Edits to a minibinder against a Lacisediminimonas host attachment protein

The target was a host attachment protein from Lacisediminimonas, possibly a single domain of it: MQAHTWILVADGARARIFETDPLDTQQLTEIQDFVNPAAKGHDAALEMDQLGRFSSGGHHSPSNTGESKESPVEHATRMFSNQVSDFLDRACAEHRYKKLVLVASPKFLGAIRQSINKQTRQLVDKEISKDISWLNEHDITAYVNHAMTLH

The starting design was a 94-residue minibinder: SLYEYYFRRYIAAGPAGVLEFIDELYRNPGLARRLARAFYRALRRERDEESDRLLAFLYIEATDIDRELAREIRRYLRAVGGPAYRAAIRRDRD

Co-folded model of the target and the binder:
């Protein structure tokens, strides 16, 4: 990886940003850690939902309406993606990074892609549609460095 | 056996070795499901914390290779993994 590369590692509950060490670009330092406040209550609700097996298709939110109305958790997650995107856009304008790598769960990656501005999007070097936000820093570093050497 | 020797070399290299094995799966899609499951069994036989950690890397990629294997790995890691793995697996429904 190049110097001044930022790596976002995120899902709907947590967004972590790492920066390449200017002297050794295979070393990553965590510079930011965002937590979605809804995640604390969300974890308890998710545990109950998974135990109940409410749908045959995987995830299922028990919405009061079958259409268009966004749940409180979905709203909080969308606001979270906007918060992270705004931070990336601001840092881009401040020239804090030269390249951006996006590593996120499929749904959250889509939300970030739709929210970041054109200048930030131009700096995106690679997108990896995997949720690795739950790995420790050492394992995130190993995963990212491996994925970047393939390209 | 030859398969045990083959997998053992990747396992001994830690996270980098598992990631290299995963690259071989993507290069050989006709064999990917069979090899991934065999590798999973090899990691399970080690019965240590390091091999359980390495299974996390296989799990990340298994969702694209073999959904049944991915569910099996998730179930195993939930049962034997530490608090971080249990918390992460609870949140993988994004």
């Amino acid at each position: 990886m190049q110097a001044h590369t930022w790596i976002l590692v995120a899902d709907g509950a947590r967004a972590r940003i790492f920066e390449t060490d200017p002297l050794d670009t295979q070393q990553l330092t965590e510079i930011q850690d965002f937590v979605n406040p809804a995640a604390k209550g969300h974890d308890a609700a998710l545990e109950m939902d998974q135990l109940g097996r409410f749908s045959s298709g995987g995830h299922h939110s028990p919405s009061n309406t079958g259409e268009s109305k966004e749940s409180p958790v979905e709203h909080a997650t969308r606001m979270f993606s906007n918060q992270v995107s705004d931070f990336l856009d601001r840092a881009c304008a401040e020239h804090r990074y030269k390249k951006l790598v996006l590593v996120a769960s499929p749904k959250f990656l889509g939300a970030i892609r739709q929210s970041i501005n054109k200048q930030t999007r131009q700096l995106v070097d690679k997108e990896i549609s995997k949720d690795i936000s739950w790995l420790n820093e050492h394992d995130i570093t190993a995963y990212v460095n491996h994925a970047m050497t393939l390209h | 056996s030859l398969y045990e020797y083959y997998f053992r070399r990747y396992i001994a290299a830690g996270p980098a070795g598992v990631l290299e094995f995963i690259d071989e799966l993507y290069r050989n899609p006709g064999l990917a499901r069979r090899l991934a499951r065999a590798f999973y069994r090899a990691l399970r036989r080690e019965r240590d914390e390091e091999s359980d950690r390495l299974l996390a890397f296989l799990y990340i990629e298994a969702t694209d290779i073999d959904r049944e294997l991915a569910r099996e790995i998730r179930r195993y890691l939930r049962a034997v993994g530490g608090p971080a793995y249990r918390a992460a697996i609870r949140r993988d429904r994004d």

The site on the target combined a loop bearing Lys130, Ile132 and Trp134 with a helix bearing Asp139, Tyr143 and His146. The binder approached it with helices 2, 4 and 6, helix 4 spanning both the loop and the target helix. Every structure and every judgement of binding here came from computation, and none from experiment. Each mutant was made from and compared with the baseline, the best design up to that point.

1. The first mutant changed isoleucine 89 to threonine in helix 6 and arginine 93 to histidine in the binder's tail. Neither original residue had a steady contact with the target. The pair was predicted to be neutral, and the starting design remained the baseline. The binder shifted its pose, but Thr89 and His93 also found no lasting partner, which probably explains why so little changed.

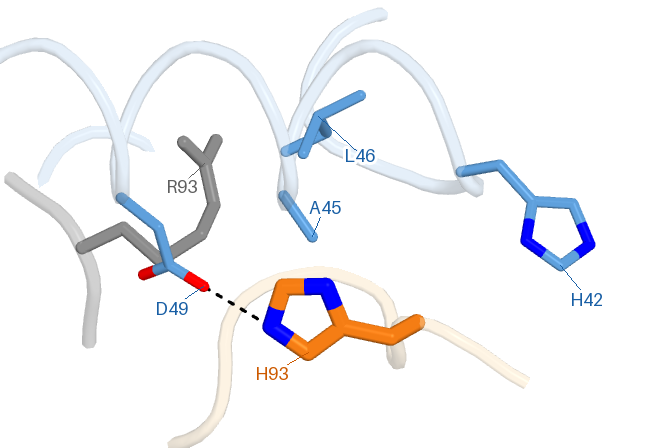
Arginine 93 to histidine near target His42, Ala45, Leu46 and Asp49, with the old binder laid onto the new pose, the old side chain gray, the new one orange and target residues blue. In every panel, a dashed line is a polar contact in that particular model; only those that persist from model to model count as bonds in the text.

2. Alanine 88 to tyrosine was combined with arginine 90 to lysine. Ala88, in helix 6, had rested against the target's Trp134, while Arg90, in the tail, only grazed target Glu47. Computed binding went down sharply, and both edits were dropped. The mutant could not be placed on the target with confidence. Since lysine preserved the positive charge, a bulky ring crowding Trp134 seemed the likelier cause, although the edits were not separated.

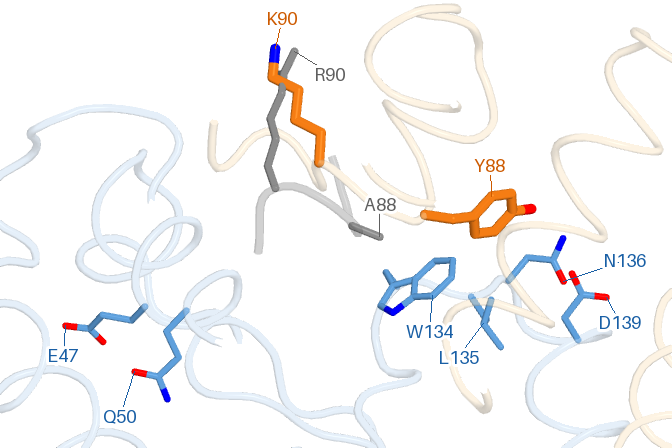
Alanine 88 to tyrosine and arginine 90 to lysine, with target Glu47, Trp134, Leu135 and Asp139.

3. This mutant carried glutamate 61 to phenylalanine and arginine 91 to asparagine. From helix 4, Glu61 had formed a salt bridge with target Lys130 and a hydrogen bond with target Tyr143; Arg91, in the tail, had lain against target Ala13. The predicted effect was strongly negative, so the baseline stood. No reliable pose emerged. Phenylalanine can neither pair with a lysine's charge nor replace a carboxylate's hydrogen bond, which suggested a cause, but the edit at 91 may have contributed.

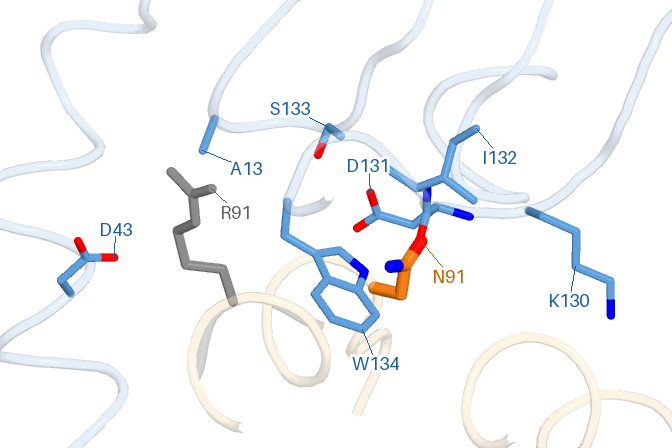
Arginine 91 to asparagine, with the mutant laid onto the earlier pose near target Ala13, Asp43, Asp131 and Trp134.

4. Glutamate 61 to proline was paired with alanine 88 to valine, altering the partner of target Lys130 and Tyr143 and a small neighbour of target Trp134. The result was a much poorer predicted binder, with no trustworthy placement, and it was discarded. Proline removes the charge and tends to disrupt a helix, while branched valine needs more room than alanine. Either could have been responsible.

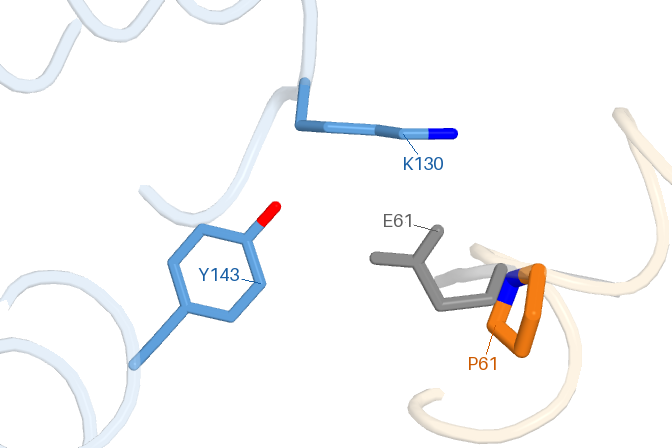
Glutamate 61 to proline, with target Lys130 and Tyr143.

5. The edits were glutamate 61 to valine and tyrosine 85 to serine. Glu61 had held the polar links to target Lys130 and Tyr143, and Tyr85, in helix 6, had leaned on target Trp134. Together the edits were predicted to be highly deleterious, and neither was kept. The position of the binder became uncertain. Loss of the carboxylate at 61 was again a plausible reason, though this mutant could not distinguish it from the change at 85.

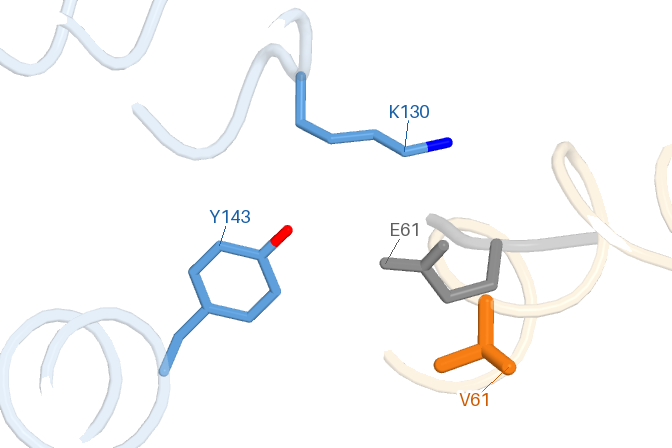
Glutamate 61 to valine, with target Lys130 and Tyr143.

6. A single edit, tyrosine 85 to glutamate, replaced the ring beside target Trp134 with an acidic side chain. This mutant was a better predicted binder and became the baseline. Glu85 itself made no steady contact. The pose shifted, however, so that binder Ile60 gained packing against target Leu135, while binder Arg53 lost its packing against target Asp139. The benefit therefore appeared to be indirect, arising from the way the binder settled on the site.

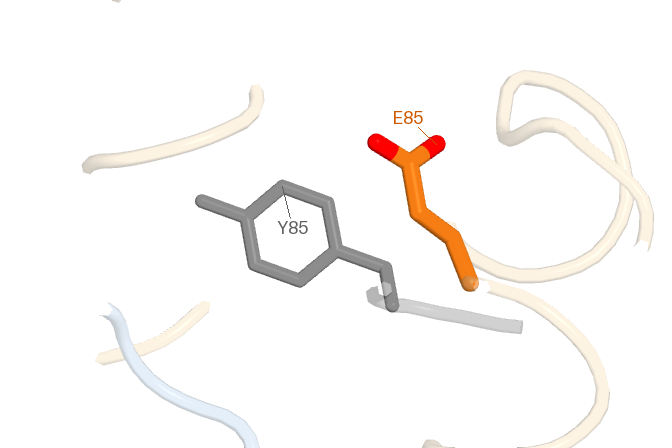
Tyrosine 85 to glutamate, with the old binder laid onto the new pose and no target residue close enough to draw.

7. Three edits came together: aspartate 52 to histidine, glutamate 61 to aspartate and arginine 91 to aspartate. Glu61 still engaged target Lys130 and Tyr143, whereas Asp52 in helix 4 and, in this baseline, Arg91 had no steady partners. Computed binding went down, and the edits were set aside. Asp61 only brushed Lys130 and Tyr143, and His52 and Asp91 made no lasting contact. In the altered pose, binder Leu19 left target Ala142 and Ile60 left target Leu135. The shorter reach of aspartate may have mattered, but no one edit could be blamed.

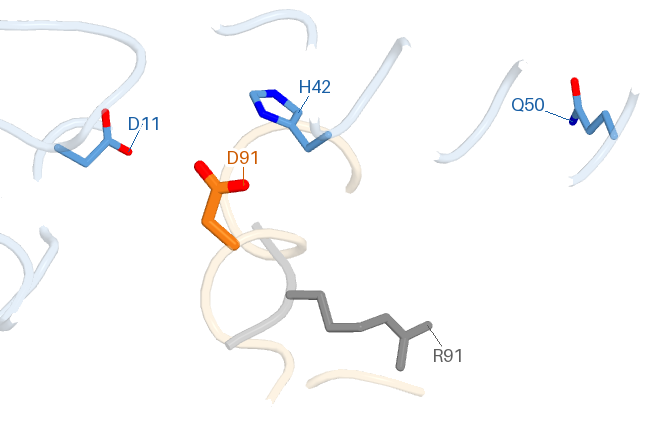
Arginine 91 to aspartate, with target Asp11, His42 and Gln50.

8. Arginine 47 to glycine and arginine 91 to aspartate altered two binder loop positions, neither in steady contact with the target. The predicted effect was negative, and the baseline was retained. The pose moved, but the new residues also stayed out of the interface, so contacts did not explain the result. Removing two positive charges and adding a negative one might have been unfavourable near the target's acidic residues.

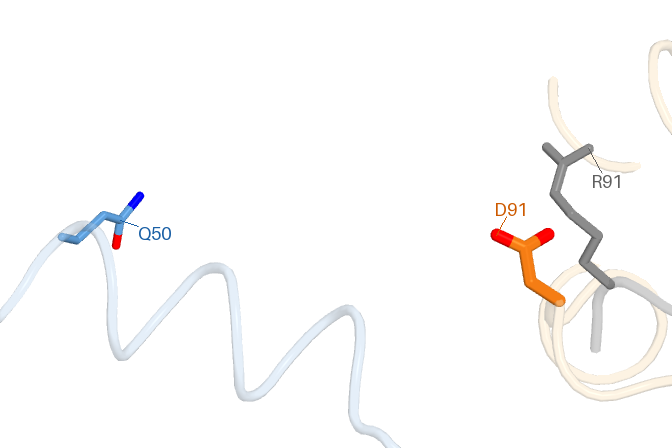
Arginine 91 to aspartate, with target Gln50.

9. Glutamate 61 to aspartate was next made alone, shortening the side chain that linked to target Lys130 and Tyr143 by one methylene group. The edit was predicted to be strongly deleterious and was not kept. Asp61 preserved the salt bridge to Lys130 but lacked the hydrogen bond to Tyr143. As the binder shifted, its Asp23 came against target Leu150 and its Leu19 lost target Ala142. In this background, the shorter acid apparently could not serve both partners at once.

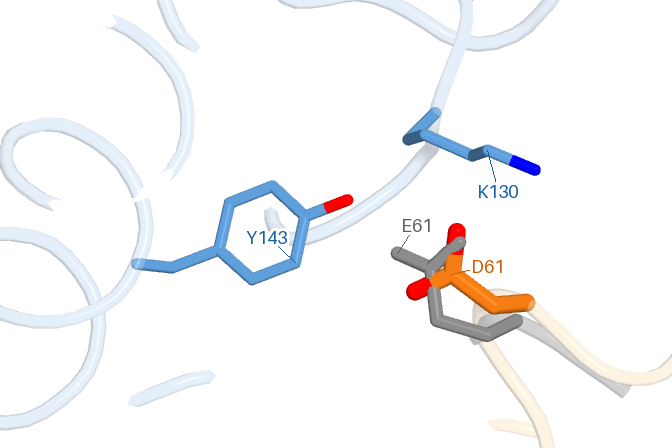
Glutamate 61 to aspartate, with target Lys130 and Tyr143.

10. This mutant combined arginine 78 to tyrosine in helix 5, alanine 87 to leucine in helix 6 and arginine 91 to tyrosine in the tail. None of the original residues touched the target steadily. Computed binding fell steeply, and the baseline was unchanged. No dependable complex was obtained, and lost contacts could not account for that. The added hydrophobic bulk or the reduced positive charge may have disturbed the binder's fold or its approach.

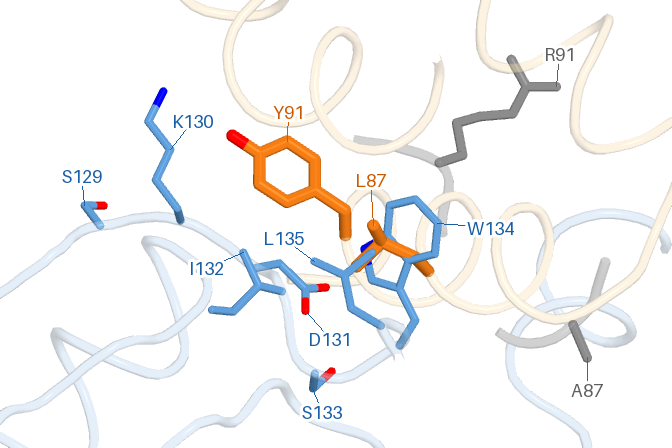
Arginine 91 to tyrosine and alanine 87 to leucine, with the mutant laid onto the earlier pose beside the target stretch from Ser129 to Leu135.

11. Aspartate 52 to histidine was made by itself, at a helix 4 position with no steady target partner. The mutant was a far poorer predicted binder and was rejected. His52 made no lasting contact either, but the pose changed. Binder Phe57 gained target Leu135, while Ile60 lost it, Tyr59 lost target Trp134 and Leu19 lost target Ala142. The edit presumably acted through the seating of helix 4. It also did more harm alone than in mutant 7, showing that the predicted effects did not simply add.

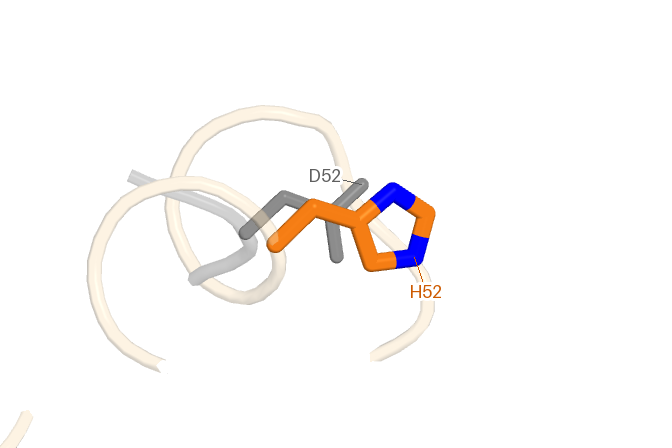
Aspartate 52 to histidine, with no target residue near enough to draw.

12. The edits were leucine 19 to histidine, alanine 56 to methionine and tyrosine 59 to arginine. Leu19, in helix 2, had nestled against target Ala142, Tyr143 and His146, and Ala56 and Tyr59, in helix 4, had both met target Trp134. The predicted effect was severely negative, with no convincing pose, and all three were dropped. Changing polarity and bulk at both ends of the site probably spoiled the nonpolar fit, though the share of each edit was unknown.

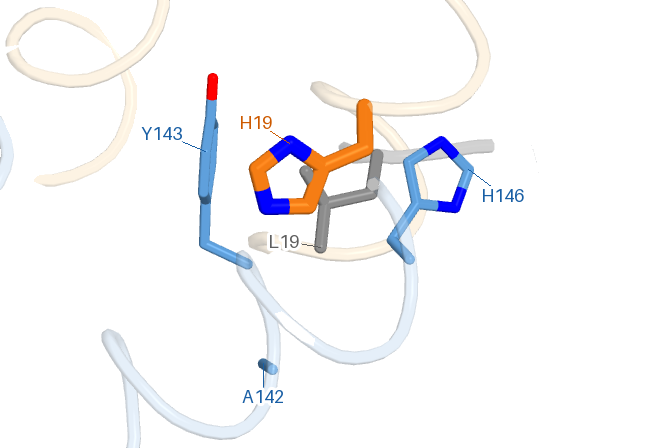
Leucine 19 to histidine, with target Ala142, Tyr143 and His146.

13. Glutamate 61 to leucine, made alone, put a hydrocarbon side chain of similar size in place of the acid that bound target Lys130 and Tyr143. Computed binding dropped greatly, and the baseline held. The binder no longer had a well-defined place on the target. Because leucine suits helices, this pointed to the missing carboxylate as the cause, in agreement with the phenylalanine, proline and valine mutants.

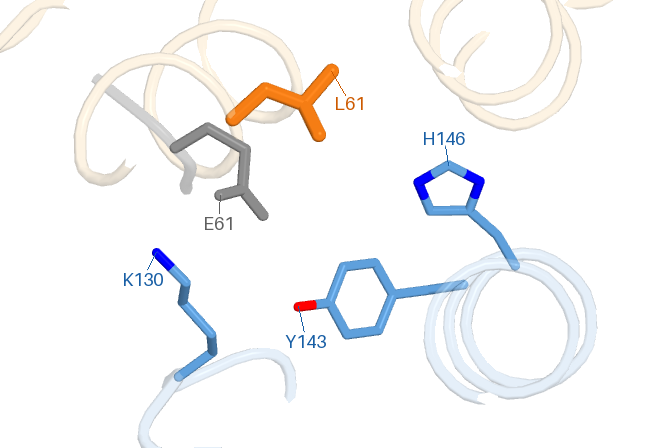
Glutamate 61 to leucine, with target Lys130, Tyr143 and His146.

14. Tyrosine 59 to histidine, isoleucine 60 to methionine and arginine 91 to histidine were introduced together. Tyr59 had lain against target Trp134, and Arg91 had no steady partner. Ile60 had fitted among target Lys130, Ile132, Trp134, Leu135 and Tyr143, with a backbone hydrogen bond to Lys130. The set was predicted to be very deleterious and was not carried forward. Its pose could not be established. Flexible methionine may have filled this central position less well than isoleucine, but the two histidines could also have been at fault.

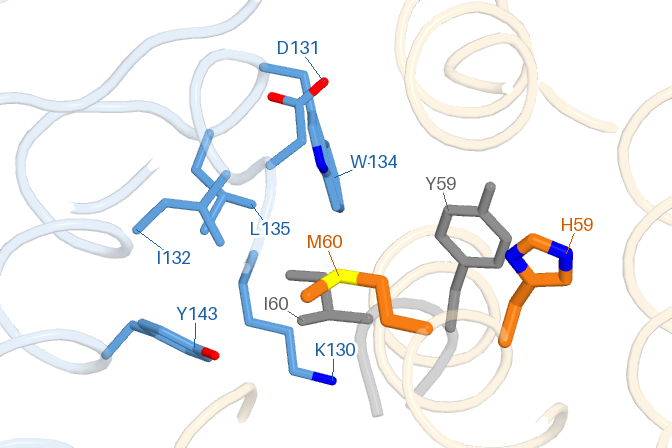
Isoleucine 60 to methionine and tyrosine 59 to histidine, with target Lys130, Ile132, Trp134, Leu135 and Tyr143.

15. The sole edit was phenylalanine 57 to lysine, in helix 4, where the ring had sat against target Asp139 and Tyr143. A much poorer predicted binder resulted, and Phe57 was retained. The mutant had no credible pose. Although lysine might in principle have paired with Asp139, the position evidently depended more on a broad nonpolar surface beside Tyr143.

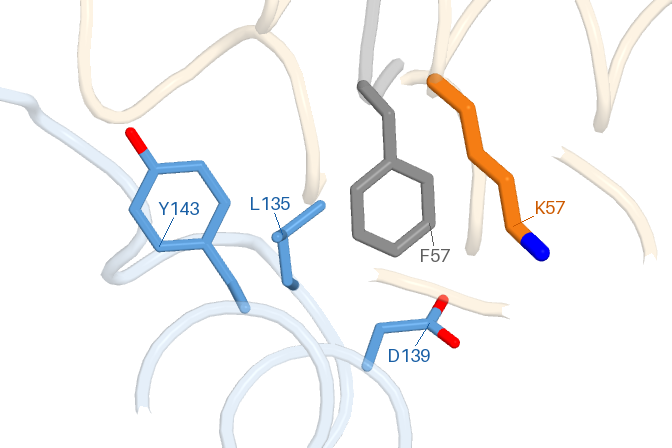
Phenylalanine 57 to lysine, with the mutant laid onto the earlier pose near target Leu135, Asp139 and Tyr143.

16. Glutamate 61 to aspartate was combined with isoleucine 89 to leucine. Glu61 had its links to target Lys130 and Tyr143, and in this baseline Ile89 rested on target Trp134. The predicted effect was positive, and the mutant became the baseline. Leu89 stayed against Trp134, Asp61 only lightly touched its partners, and Leu19 lost target Ala142 as the pose shifted. Comparison with mutant 9 showed that Leu89 made the difference when Asp61 was present. The contacts did not reveal why; leucine's shape may have seated helix 6 more comfortably.

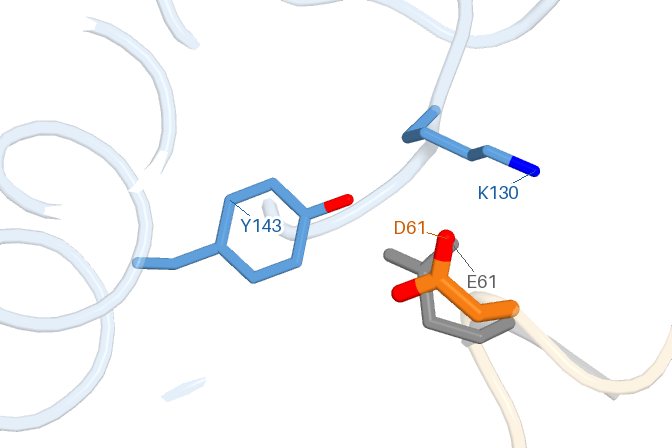
Glutamate 61 to aspartate, with target Lys130 and Tyr143.

17. This mutant carried alanine 16 to glutamate in helix 2, with glutamate 85 to tyrosine and alanine 87 to glutamate in helix 6. None of the replaced residues had a steady target contact. Computed binding went up, and all three edits entered the baseline. The restored Tyr85 lay against target Trp134, Glu16 just reached target Ala142, and Glu87 had no lasting partner. Binder Arg93 gained salt bridges to target Asp11 and Asp131 and also leaned on Trp134. Fuller enclosure of the tryptophan and an anchored tail may explain the gain, but no edit was isolated. Given mutant 6, the value of Tyr85 seemed to depend on its context.

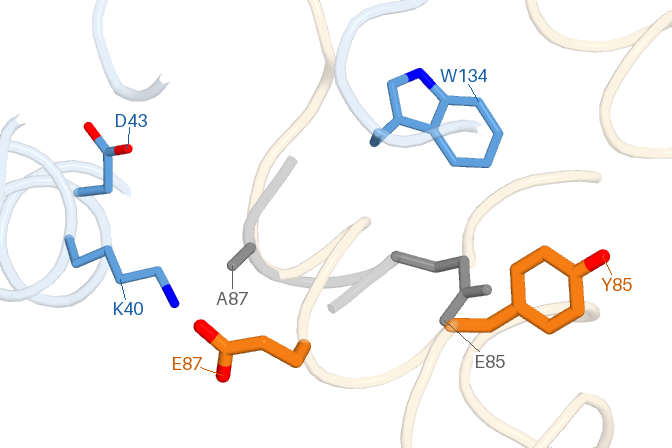
Glutamate 85 to tyrosine and alanine 87 to glutamate, with target Lys40, Asp43 and Trp134.

Mutant 17 was the best design overall, a far better predicted binder than the start, and its interface was modelled with confidence. It differed from the start by Glu16, Asp61, Glu87 and Leu89, and its sequence was: SLYEYYFRRYIAAGPEGVLEFIDELYRNPGLARRLARAFYRALRRERDEESDRLLAFLYIDATDIDRELAREIRRYLRAVGGPAYREALRRDRD

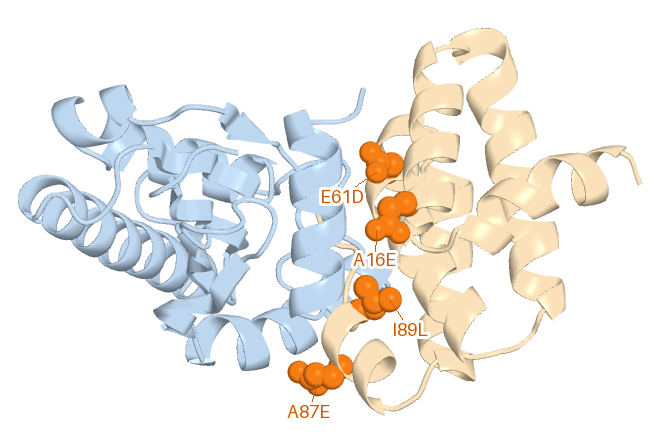
The whole final complex, with the target pale blue, the binder pale orange and the side chains that differ from the start as orange spheres.

The predictions favoured a nonpolar centre with charged partners around it. Binder Ile60 sat among target Lys130, Ile132, Trp134, Leu135 and Tyr143, the aromatic Phe57 covered target Asp139 and Tyr143, and Leu19 met target Tyr143 and His146. Target Trp134 was enclosed by small alanines at 56 and 88, tyrosines at 59 and 85, and Leu89. Of these, position 85 also tolerated glutamate, while 19, 56, 59, 60 and 88 were changed only alongside other edits, so their preferences were less certain.

Position 61 favoured an acid. Glutamate served in the earlier baselines, whereas aspartate was beneficial only in company with Leu89, and in the final model it reached both target Lys130 and Tyr143. Binder Asp64 also paired with Lys130, Asp23 hydrogen-bonded to target His146, and Arg53 engaged target His138 and Asp139, though these three were never edited. In the tail, Arg90 and Arg91 paired with target Asp43, and Arg93 with target Asp11 and Asp131.

The predictions argued against an uncharged residue at 61, lysine at 57 and histidine at 52, and more tentatively against larger side chains at 56 or 88 and the loss of Arg91. They favoured judging each edit in its current background, since residues with no direct contact could still change the pose and the computed binding.